Engineer: The target is a DUF4298 domain-containing protein from Pasteurellaceae, possibly one domain of it: MLSKARLEQITKMEDILNETNDFLAEAEAFLEKWQAFLPKMETLERYYFDGDWREDYAAYEQGEIPPDLPCGVLGEDPVFNASVMQRELAVQWLKLISRILDNNK

The starting binder is an antibody Fv: VH: EVQLVQSGAEVKKPGASVKVSCKASGYTFTDLPIHWVRQAPGQGLEWIGGIRLGHDIIKYRQKFQGRVTMTADTSTSTVYMELSSLRSEDTAVYYCARLSLFRLPGGYVQAIGVWGQGTLVTVSS VL: DVQVTQSPSSLSASVGDRVTITCRSSQSAKDYYGYNQLSWYLHKPGKAPQLLIYEASNRVSGVPDRFSGSGSGTDFTLTISSLQPEDFATYYCMQRRDWRATFGQGTKVEIK

Computed backbone of the complex, before any changes:
Amino acid sequence: MLSKARLEQITKMEDILNETNDFLAEAEAFLEKWQAFLPKMETLERYYFDGDWREDYAAYEQGEIPPDLPCGVLGEDPVFNASVMQRELAVQWLKLISRILDNNK
Amino acid sequence: EVQLVQSGAEVKKPGASVKVSCKASGYTFTDLPIHWVRQAPGQGLEWIGGIRLGHDIIKYRQKFQGRVTMTADTSTSTVYMELSSLRSEDTAVYYCARLSLFRLPGGYVQAIGVWGQGTLVTVSS
Amino acid sequence: DVQVTQSPSSLSASVGDRVTITCRSSQSAKDYYGYNQLSWYLHKPGKAPQLLIYEASNRVSGVPDRFSGSGSGTDFTLTISSLQPEDFATYYCMQRRDWRATFGQGTKVEIK
Repeated sequence: MLSKARLEQITKMEDILNETNDFLAEAEAFLEKWQAFLPKMETLERYYFDGDWREDYAAYEQGEIPPDLPCGVLGEDPVFNASVMQRELAVQWLKLISRILDNNK
Repeated sequence: EVQLVQSGAEVKKPGASVKVSCKASGYTFTDLPIHWVRQAPGQGLEWIGGIRLGHDIIKYRQKFQGRVTMTADTSTSTVYMELSSLRSEDTAVYYCARLSLFRLPGGYVQAIGVWGQGTLVTVSS
Repeated sequence: DVQVTQSPSSLSASVGDRVTITCRSSQSAKDYYGYNQLSWYLHKPGKAPQLLIYEASNRVSGVPDRFSGSGSGTDFTLTISSLQPEDFATYYCMQRRDWRATFGQGTKVEIK
């Protein structure tokens, strides 16, 4: 029969393993979700940086957009801000990935 | 962490030009806009202009149009502001400042979050 | 061009006082999402300005909760609920529009 102290340590490690598995399942699901989203972000960025956004922005300023059409995408910054924020998050992920992979393996 | 480091103080005569540099670290400066703001003695903060290089967005306050030029060197992460035809009323501390992103429900907003240390430009005869 | 006017231009106050500063713009600061492109700054001599409030009412992390902002569209207010010794400074509102920025003329808060 193992000591009470050894059994308590085993219980603690079992609890941490369960938390670890739950966390990793969530992380895997989010990774898949972000990968699937990339084509939408690229489409939005292409519209803003390389597409017709400037012409549509000018039309919005001249009152040529129906007032009941949602056109927040024609704000001067929203698409730009989202694009910058995705890049900044990607940098944070790279730092985290570097920390994880930098173990003795 | 973003830091903005400006060039040193300048003394100029009326009619001359001054070029102030602002070096950014900790990010690629082609992302978020950099603005220039000055404060003359006894006066408030005054926006001069701003630059966002990714799409050649350069804006100047109307009163400086024709006297101010903003440029950038992406290889050194440095933005420059040149003010020509200097007058005594151009004596001021000149700041560069970068916009930062702030999270809101449903998106992000920009506000000036990082400032350079300031550069004193003195115009005297 | 956007014009931004602060009131008052200066005030004298004692530690513990409630201070209210107003900012009015000639053009609405509200974007299509309803966000107000208006921010508040603190500036002390010899130091760079410091952001206090963004989007009219949101405190930057580390700014004490005695600072609060309110308002929408063209009329905005910064309130300091109980003035502290470190709060004696000049305060500015600033509006962004069309990739431009416009500062109010400033409000100097002085020791009484």

Where do they meet?

Analyst: On a mostly helical surface. Binder residues carry VH or VL, unprefixed residues are the target's, and numbering is sequential along each chain. VH Leu101 and VH Tyr108 in CDR-H3 lie against Asn81 and Met85, while CDR-H2 reaches Tyr48, Phe49 and Arg54. CDR-L1 covers the stretch around Gly72, and CDR-L3 meets Trp53, Tyr57 and the acidic pair Glu76 and Asp77. All structures and binding effects here are computed predictions, not measurements.

Engineer: After VH Leu101Thr + VL Tyr33Val, does the binder hold the target more or less avidly?

Analyst: Less avidly, by prediction. VH Leu101 rests against Asn81, Val84 and Met85, whereas threonine only grazes Phe80. Valine loses the hold VL Tyr33 has on Gly72 and Pro78, and the binder shifts. Both swaps remove nonpolar surface, so either could be responsible.

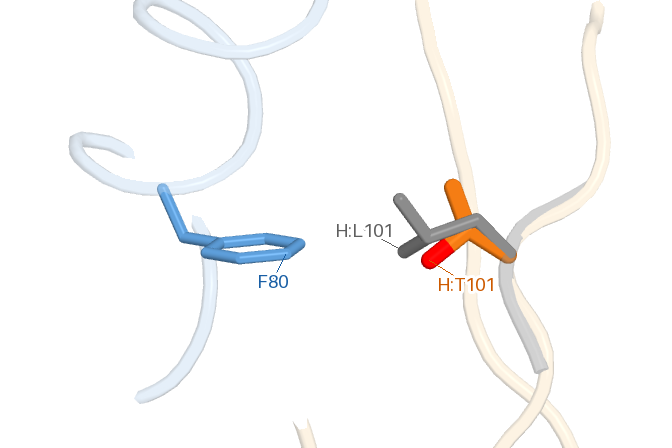
VH Leu101Thr near Phe80, with the old binder overlaid on the new pose, the old side chain gray, the new orange and the target blue. Each close-up shows one of several predicted models, with close polar atoms joined by dashes; the discussion ignores those that don't recur across predictions.

Engineer: Characterise the binding outcome of VH Leu101Tyr.

Analyst: Impaired binding is predicted. No reliable pose emerges, so there are no new contacts to compare. Possibly the ring is too bulky for the space leucine fills.

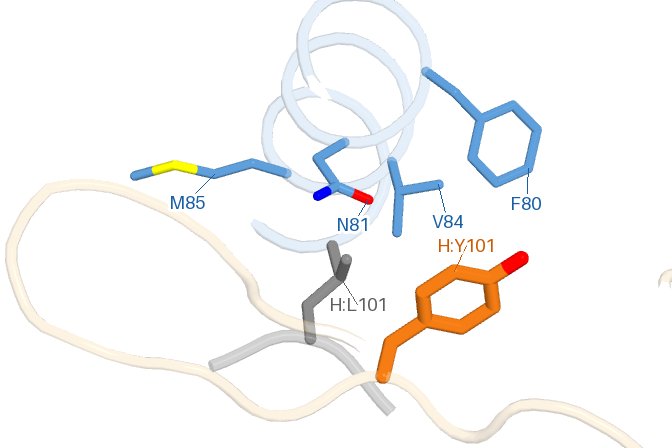
VH Leu101Tyr with Phe80, Asn81, Val84 and Met85.

Engineer: Does VH Arg52Asn + VL Trp99Thr cost us anything?

Analyst: Yes, predicted binding drops. VH Arg52 in CDR-H2 hydrogen-bonds to Tyr48 and leans on Phe80, while the shorter asparagine finds no lasting partner. VL Thr99 adds a hydrogen bond to Glu76 but gives up tryptophan's packing against Trp53 and Tyr57. This step cannot separate the two effects.

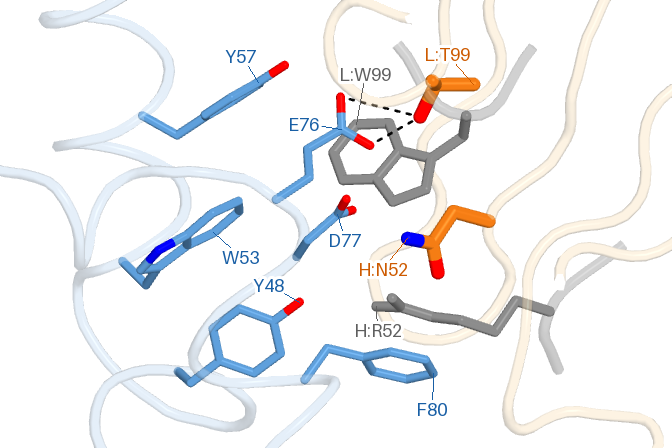
VL Trp99Thr and VH Arg52Asn with Tyr48, Trp53, Tyr57, Glu76 and Phe80.

Engineer: After VH Leu32Phe, is binding more or less avid?

Analyst: Less avid, as modelled. This CDR-H1 side chain keeps its contact with Val84 and now reaches Glu88 too, so the contacts do not explain the decline.

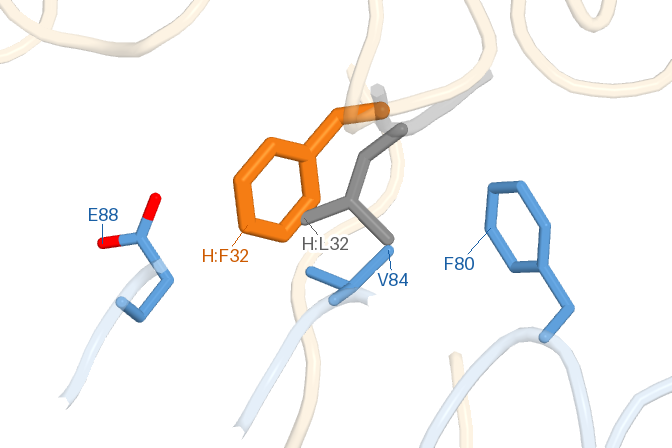
VH Leu32Phe with Phe80, Val84 and Glu88.

Engineer: How would you characterise VH Leu32Trp?

Analyst: Impaired binding, by prediction. Tryptophan loses Val84 and settles against nothing else. Both aromatics trail leucine, which suggests that a smaller side chain suits this pose. The start remains the working design.

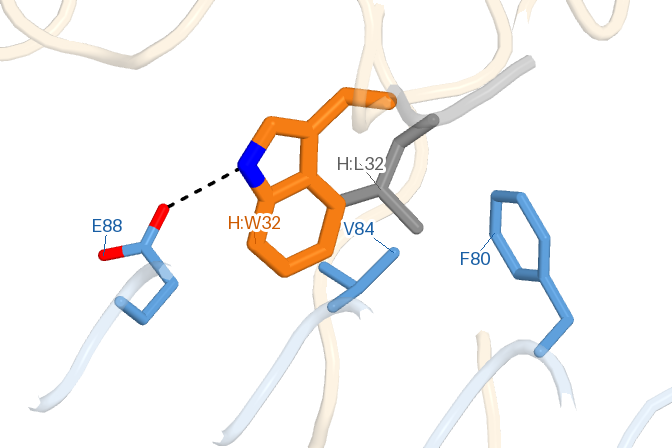
VH Leu32Trp with Phe80, Val84 and Glu88.

Engineer: Does VH Val109Thr cost any binding?

Analyst: No, it is predicted to gain, and it enters the working design. Either residue at this CDR-H3 position only brushes Asn81. Elsewhere, VL Tyr32 leaves Cys71 for Tyr57, Gly75 and a hydrogen bond to Glu61, and VH Tyr108 stops packing against Asn81. The benefit of replacing a methyl with a hydroxyl may therefore be indirect.

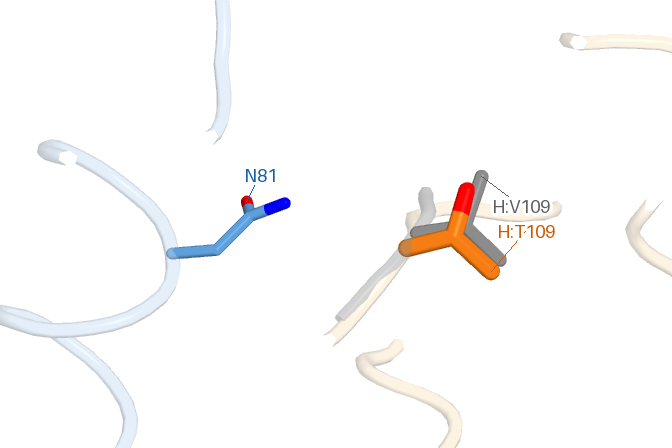
VH Val109Thr beside Asn81.

Engineer: With VH Tyr108Phe + VL Trp99Thr, is the target bound more or less avidly?

Analyst: More avidly, the prediction says, and both swaps carry forward. Lacking the hydroxyl, VH Phe108 keeps the backbone hydrogen bond to Asn81 and extends its packing from Met85 to Asn81, Val84 and Glu88. VL Thr99 again trades aromatic packing for a hydrogen bond to Glu76.

The pose shifts as well: VH Leu32 moves from Val84 to Phe80, and VH Arg52 exchanges its bond to Tyr48 for a salt bridge with Glu76. A less polar ring plausibly suits the patch at Val84 and Met85, but neither swap can take the credit alone.

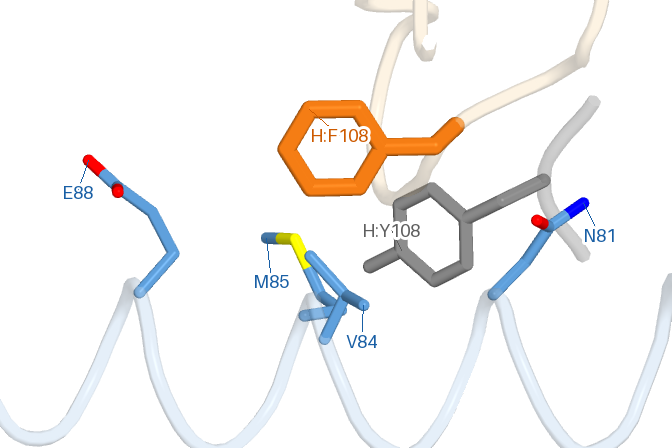
VH Tyr108Phe with Asn81, Val84, Met85 and Glu88.

Engineer: Characterise the outcome of VH Arg52Phe + VL Asp98Asn.

Analyst: Predicted binding is impaired, so neither is kept. VH Phe52 still touches Glu76 but cannot form arginine's salt bridges with Glu76 and Asp77. VL Asn98 keeps the hydrogen bond to the Glu76 backbone while removing a negative charge near that pair. That looks helpful, which casts suspicion on the phenylalanine, though neither swap is isolated.

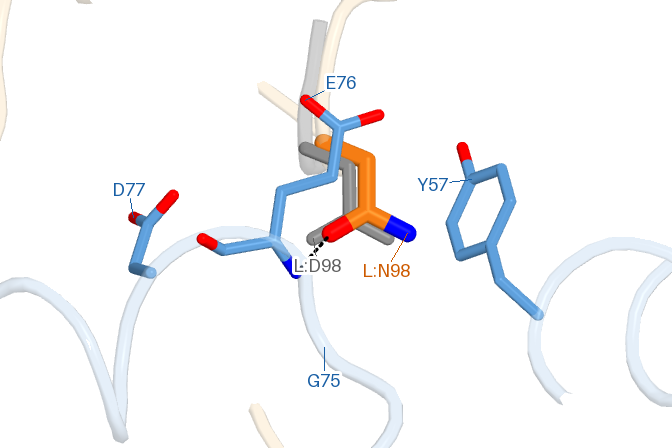
VL Asp98Asn with Tyr57, Gly75, Glu76 and Asp77.

Engineer: Is there a binding cost to VH Gly107Arg?

Analyst: No, computed binding improves, and the swap joins the working design. Like glycine, the arginine makes only glancing contact with Met85. The new salt bridge is between VH Arg103 and Glu88. Replacing a flexible glycine may steady CDR-H3, or the added positive charge may suit the surroundings of Glu88.

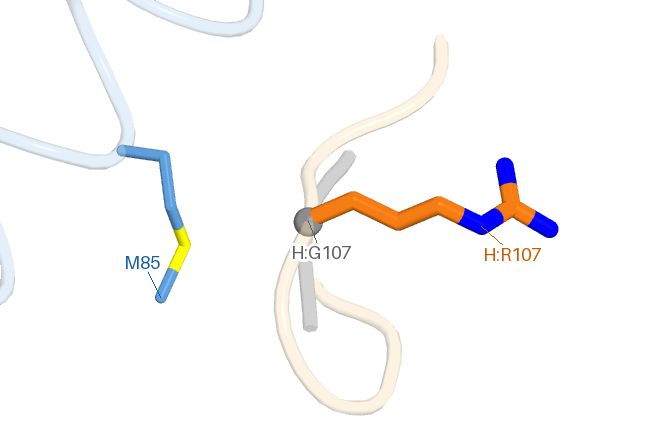
VH Gly107Arg beside Met85.

Engineer: After VH Arg52His, is binding more or less avid?

Analyst: Apparently neither; predicted binding looks unchanged, and arginine stays. Histidine only skims Tyr48 and Glu76, with no salt bridge to the acidic pair. Those bridges thus seem dispensable, and their loss alone is unlikely to explain the step with phenylalanine here.

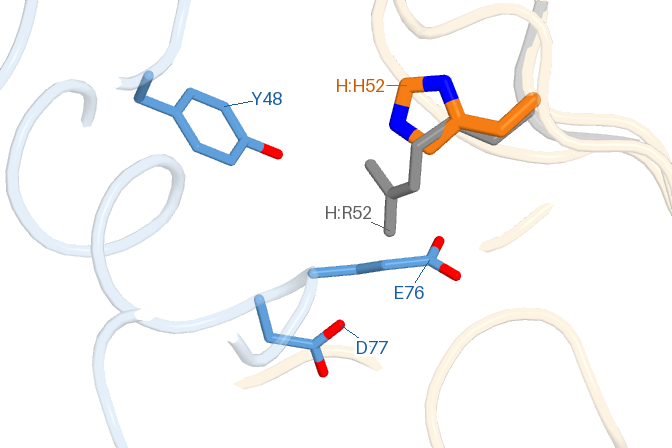
VH Arg52His with Tyr48, Glu76 and Asp77.

Engineer: What is the binding outcome of VH Asp56Ser + VL Tyr32Leu?

Analyst: About unchanged, as modelled, and neither is adopted. VH Ser56 loses the backbone hydrogen bond to Arg54. VL Leu32 stays on Gly72 and exchanges Pro70 for Tyr60 and Cys71, while VL Tyr33 loses its hydrogen bonds to the backbone of Gly72 and Val73. Either these contacts matter little or the new packing offsets them.

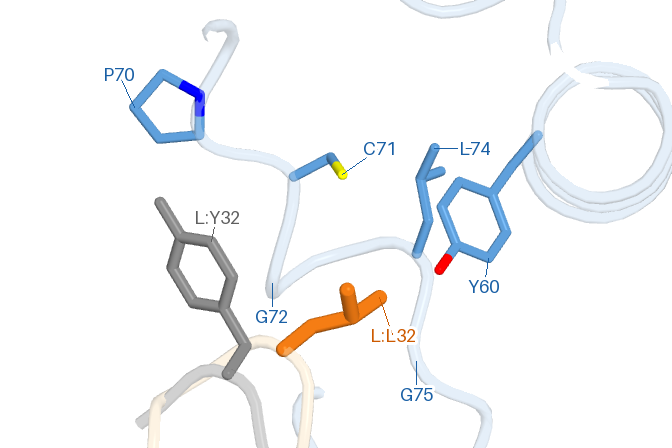
VL Tyr32Leu with Tyr60, Pro70, Cys71 and Gly72.

Engineer: Does VH Leu32Phe cost anything on the present working design?

Analyst: No cost; predicted binding holds, though without a gain leucine stays. Both side chains lie against Phe80. The same swap is unfavorable when this position faces Val84, so tolerance for a ring seems to depend on the pose.

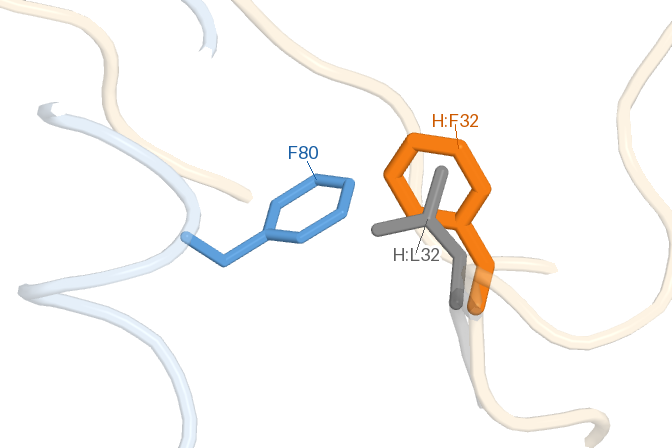
VH Leu32Phe beside Phe80.

Engineer: Does VL Thr99Ser make binding more or less avid?

Analyst: Neither, by prediction, so threonine remains. Serine preserves both the backbone and the side-chain hydrogen bond to Glu76. The two residues share a hydroxyl, and threonine's extra methyl appears to add little.

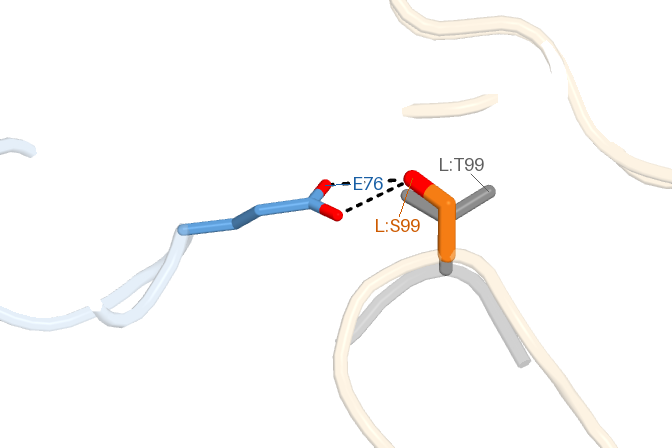
VL Thr99Ser beside Glu76.

Engineer: Characterise the outcome of VH His55Met + VH Ile57Glu.

Analyst: Severely impaired binding is predicted, and the pair is dropped. In CDR-H2, VH Met55 keeps Trp53 and the backbone bond to Arg54 but loses Tyr48. VH Ile57 nestles among Trp53, Arg54, Tyr57 and Glu76, whereas glutamate packs only against Tyr57 and brings a negative charge close to Glu76. Lost packing plus repulsion is a likely cause, although the methionine may contribute. VL Tyr33 also loses its bonds to Gly72 and Val73, but an earlier step tolerates that.

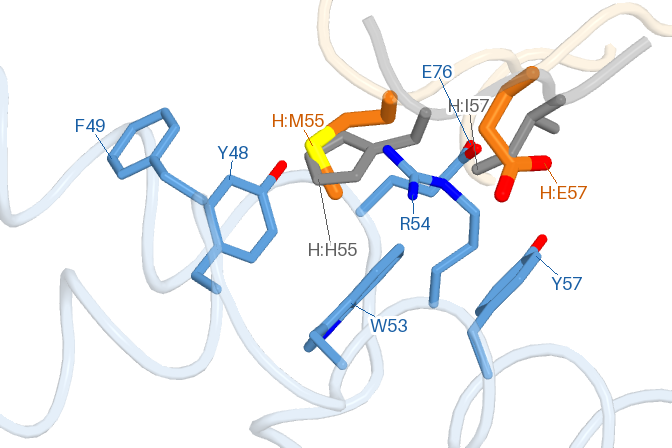
VH His55Met and VH Ile57Glu with Tyr48, Trp53, Arg54, Tyr57 and Glu76.

Engineer: Do we lose any binding with VL Tyr32Phe?

Analyst: No, it is expected to hold level, and the working design keeps tyrosine. Either ring sits against Pro70 and Gly72, so the hydroxyl seems unnecessary in this pose.

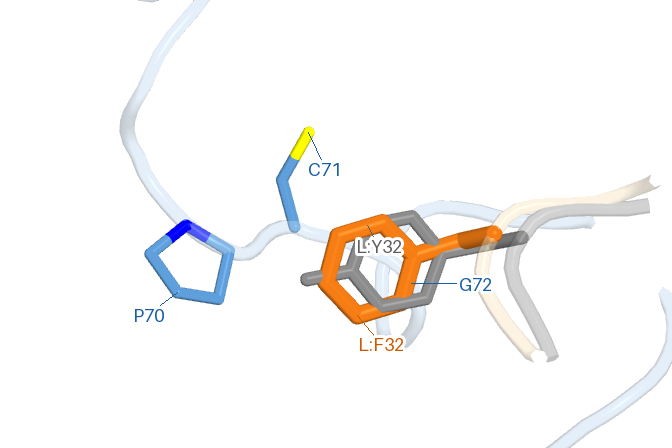
VL Tyr32Phe with Pro70, Cys71 and Gly72.

Engineer: After VH Leu101Thr alone, is binding more or less avid?

Analyst: Far less avid, the prediction says, so leucine stays. It now packs against Phe80 and Val84, and the shorter, more polar threonine makes no stable contact. VL Tyr33 also loses its bond to the Val73 backbone. With the swap isolated, the inference is that covering this hydrophobic patch matters greatly.

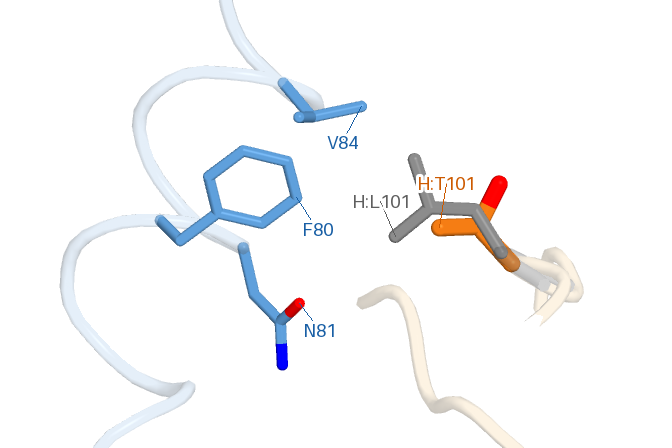
VH Leu101Thr with Phe80, Asn81 and Val84.

Engineer: How would you characterise VH Asp56Gln?

Analyst: Essentially unchanged binding, as computed, and aspartate is retained. Both residues make a backbone hydrogen bond with Arg54, which may be why side-chain length and charge matter little here.

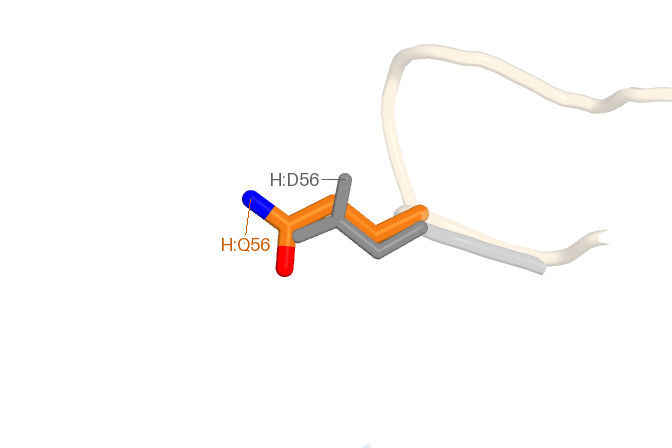
Close-up of VH Asp56Gln, with no target residue near enough to be drawn.

Engineer: Which design comes out best overall?

Analyst: The one carrying VH Gly107Arg + VH Tyr108Phe + VH Val109Thr + VL Trp99Thr. It is predicted to bind far better than the start, and its interface is modelled with confidence.

Its sequence is: VH: EVQLVQSGAEVKKPGASVKVSCKASGYTFTDLPIHWVRQAPGQGLEWIGGIRLGHDIIKYRQKFQGRVTMTADTSTSTVYMELSSLRSEDTAVYYCARLSLFRLPGRFTQAIGVWGQGTLVTVSS VL: DVQVTQSPSSLSASVGDRVTITCRSSQSAKDYYGYNQLSWYLHKPGKAPQLLIYEASNRVSGVPDRFSGSGSGTDFTLTISSLQPEDFATYYCMQRRDTRATFGQGTKVEIK

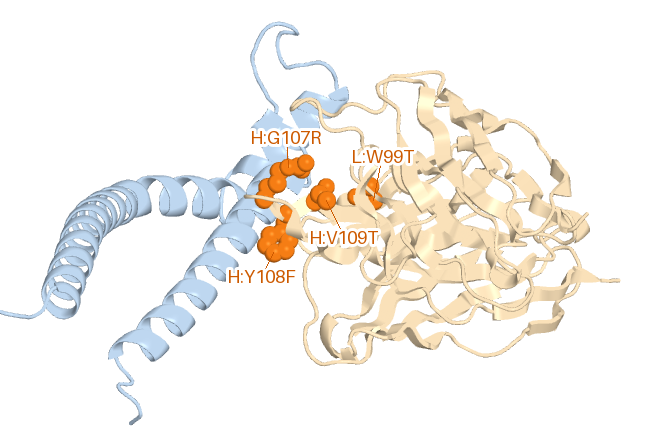
The whole final complex, with the target pale blue, the binder pale orange and the side chains that differ from the start as orange spheres.

Engineer: What does this target want from a binder?

Analyst: The predictions favor nonpolar cover for the helical face bearing Phe80, Val84 and Met85. The clearest case is leucine at VH 101, where both threonine and tyrosine do worse. Phenylalanine at VH 108 covers the same face, though its gain comes paired with VL Thr99. Nearby, VH Arg107 and VH Thr109 are each favored despite scant direct contact.

Around Glu76, the predictions favor keeping VH Ile57 and VH His55 against Trp53 and its neighbors, and they accept either threonine or serine as a hydrogen-bond partner at VL 99. VL Arg96 pairs with Asp77 and VH Gln110 bonds to Asn81, but no swap tests either. There is some latitude at VH 56 and VL 32, and in the final pose VH 32 accepts phenylalanine and VH 52 accepts histidine.

Above all, avoid a short polar residue at VH 101 and, on the evidence of a paired swap, an acid at VH 57 beside Glu76. Asparagine or phenylalanine at VH 52 and valine at VL 33 are also suspect, though each appears only alongside another swap.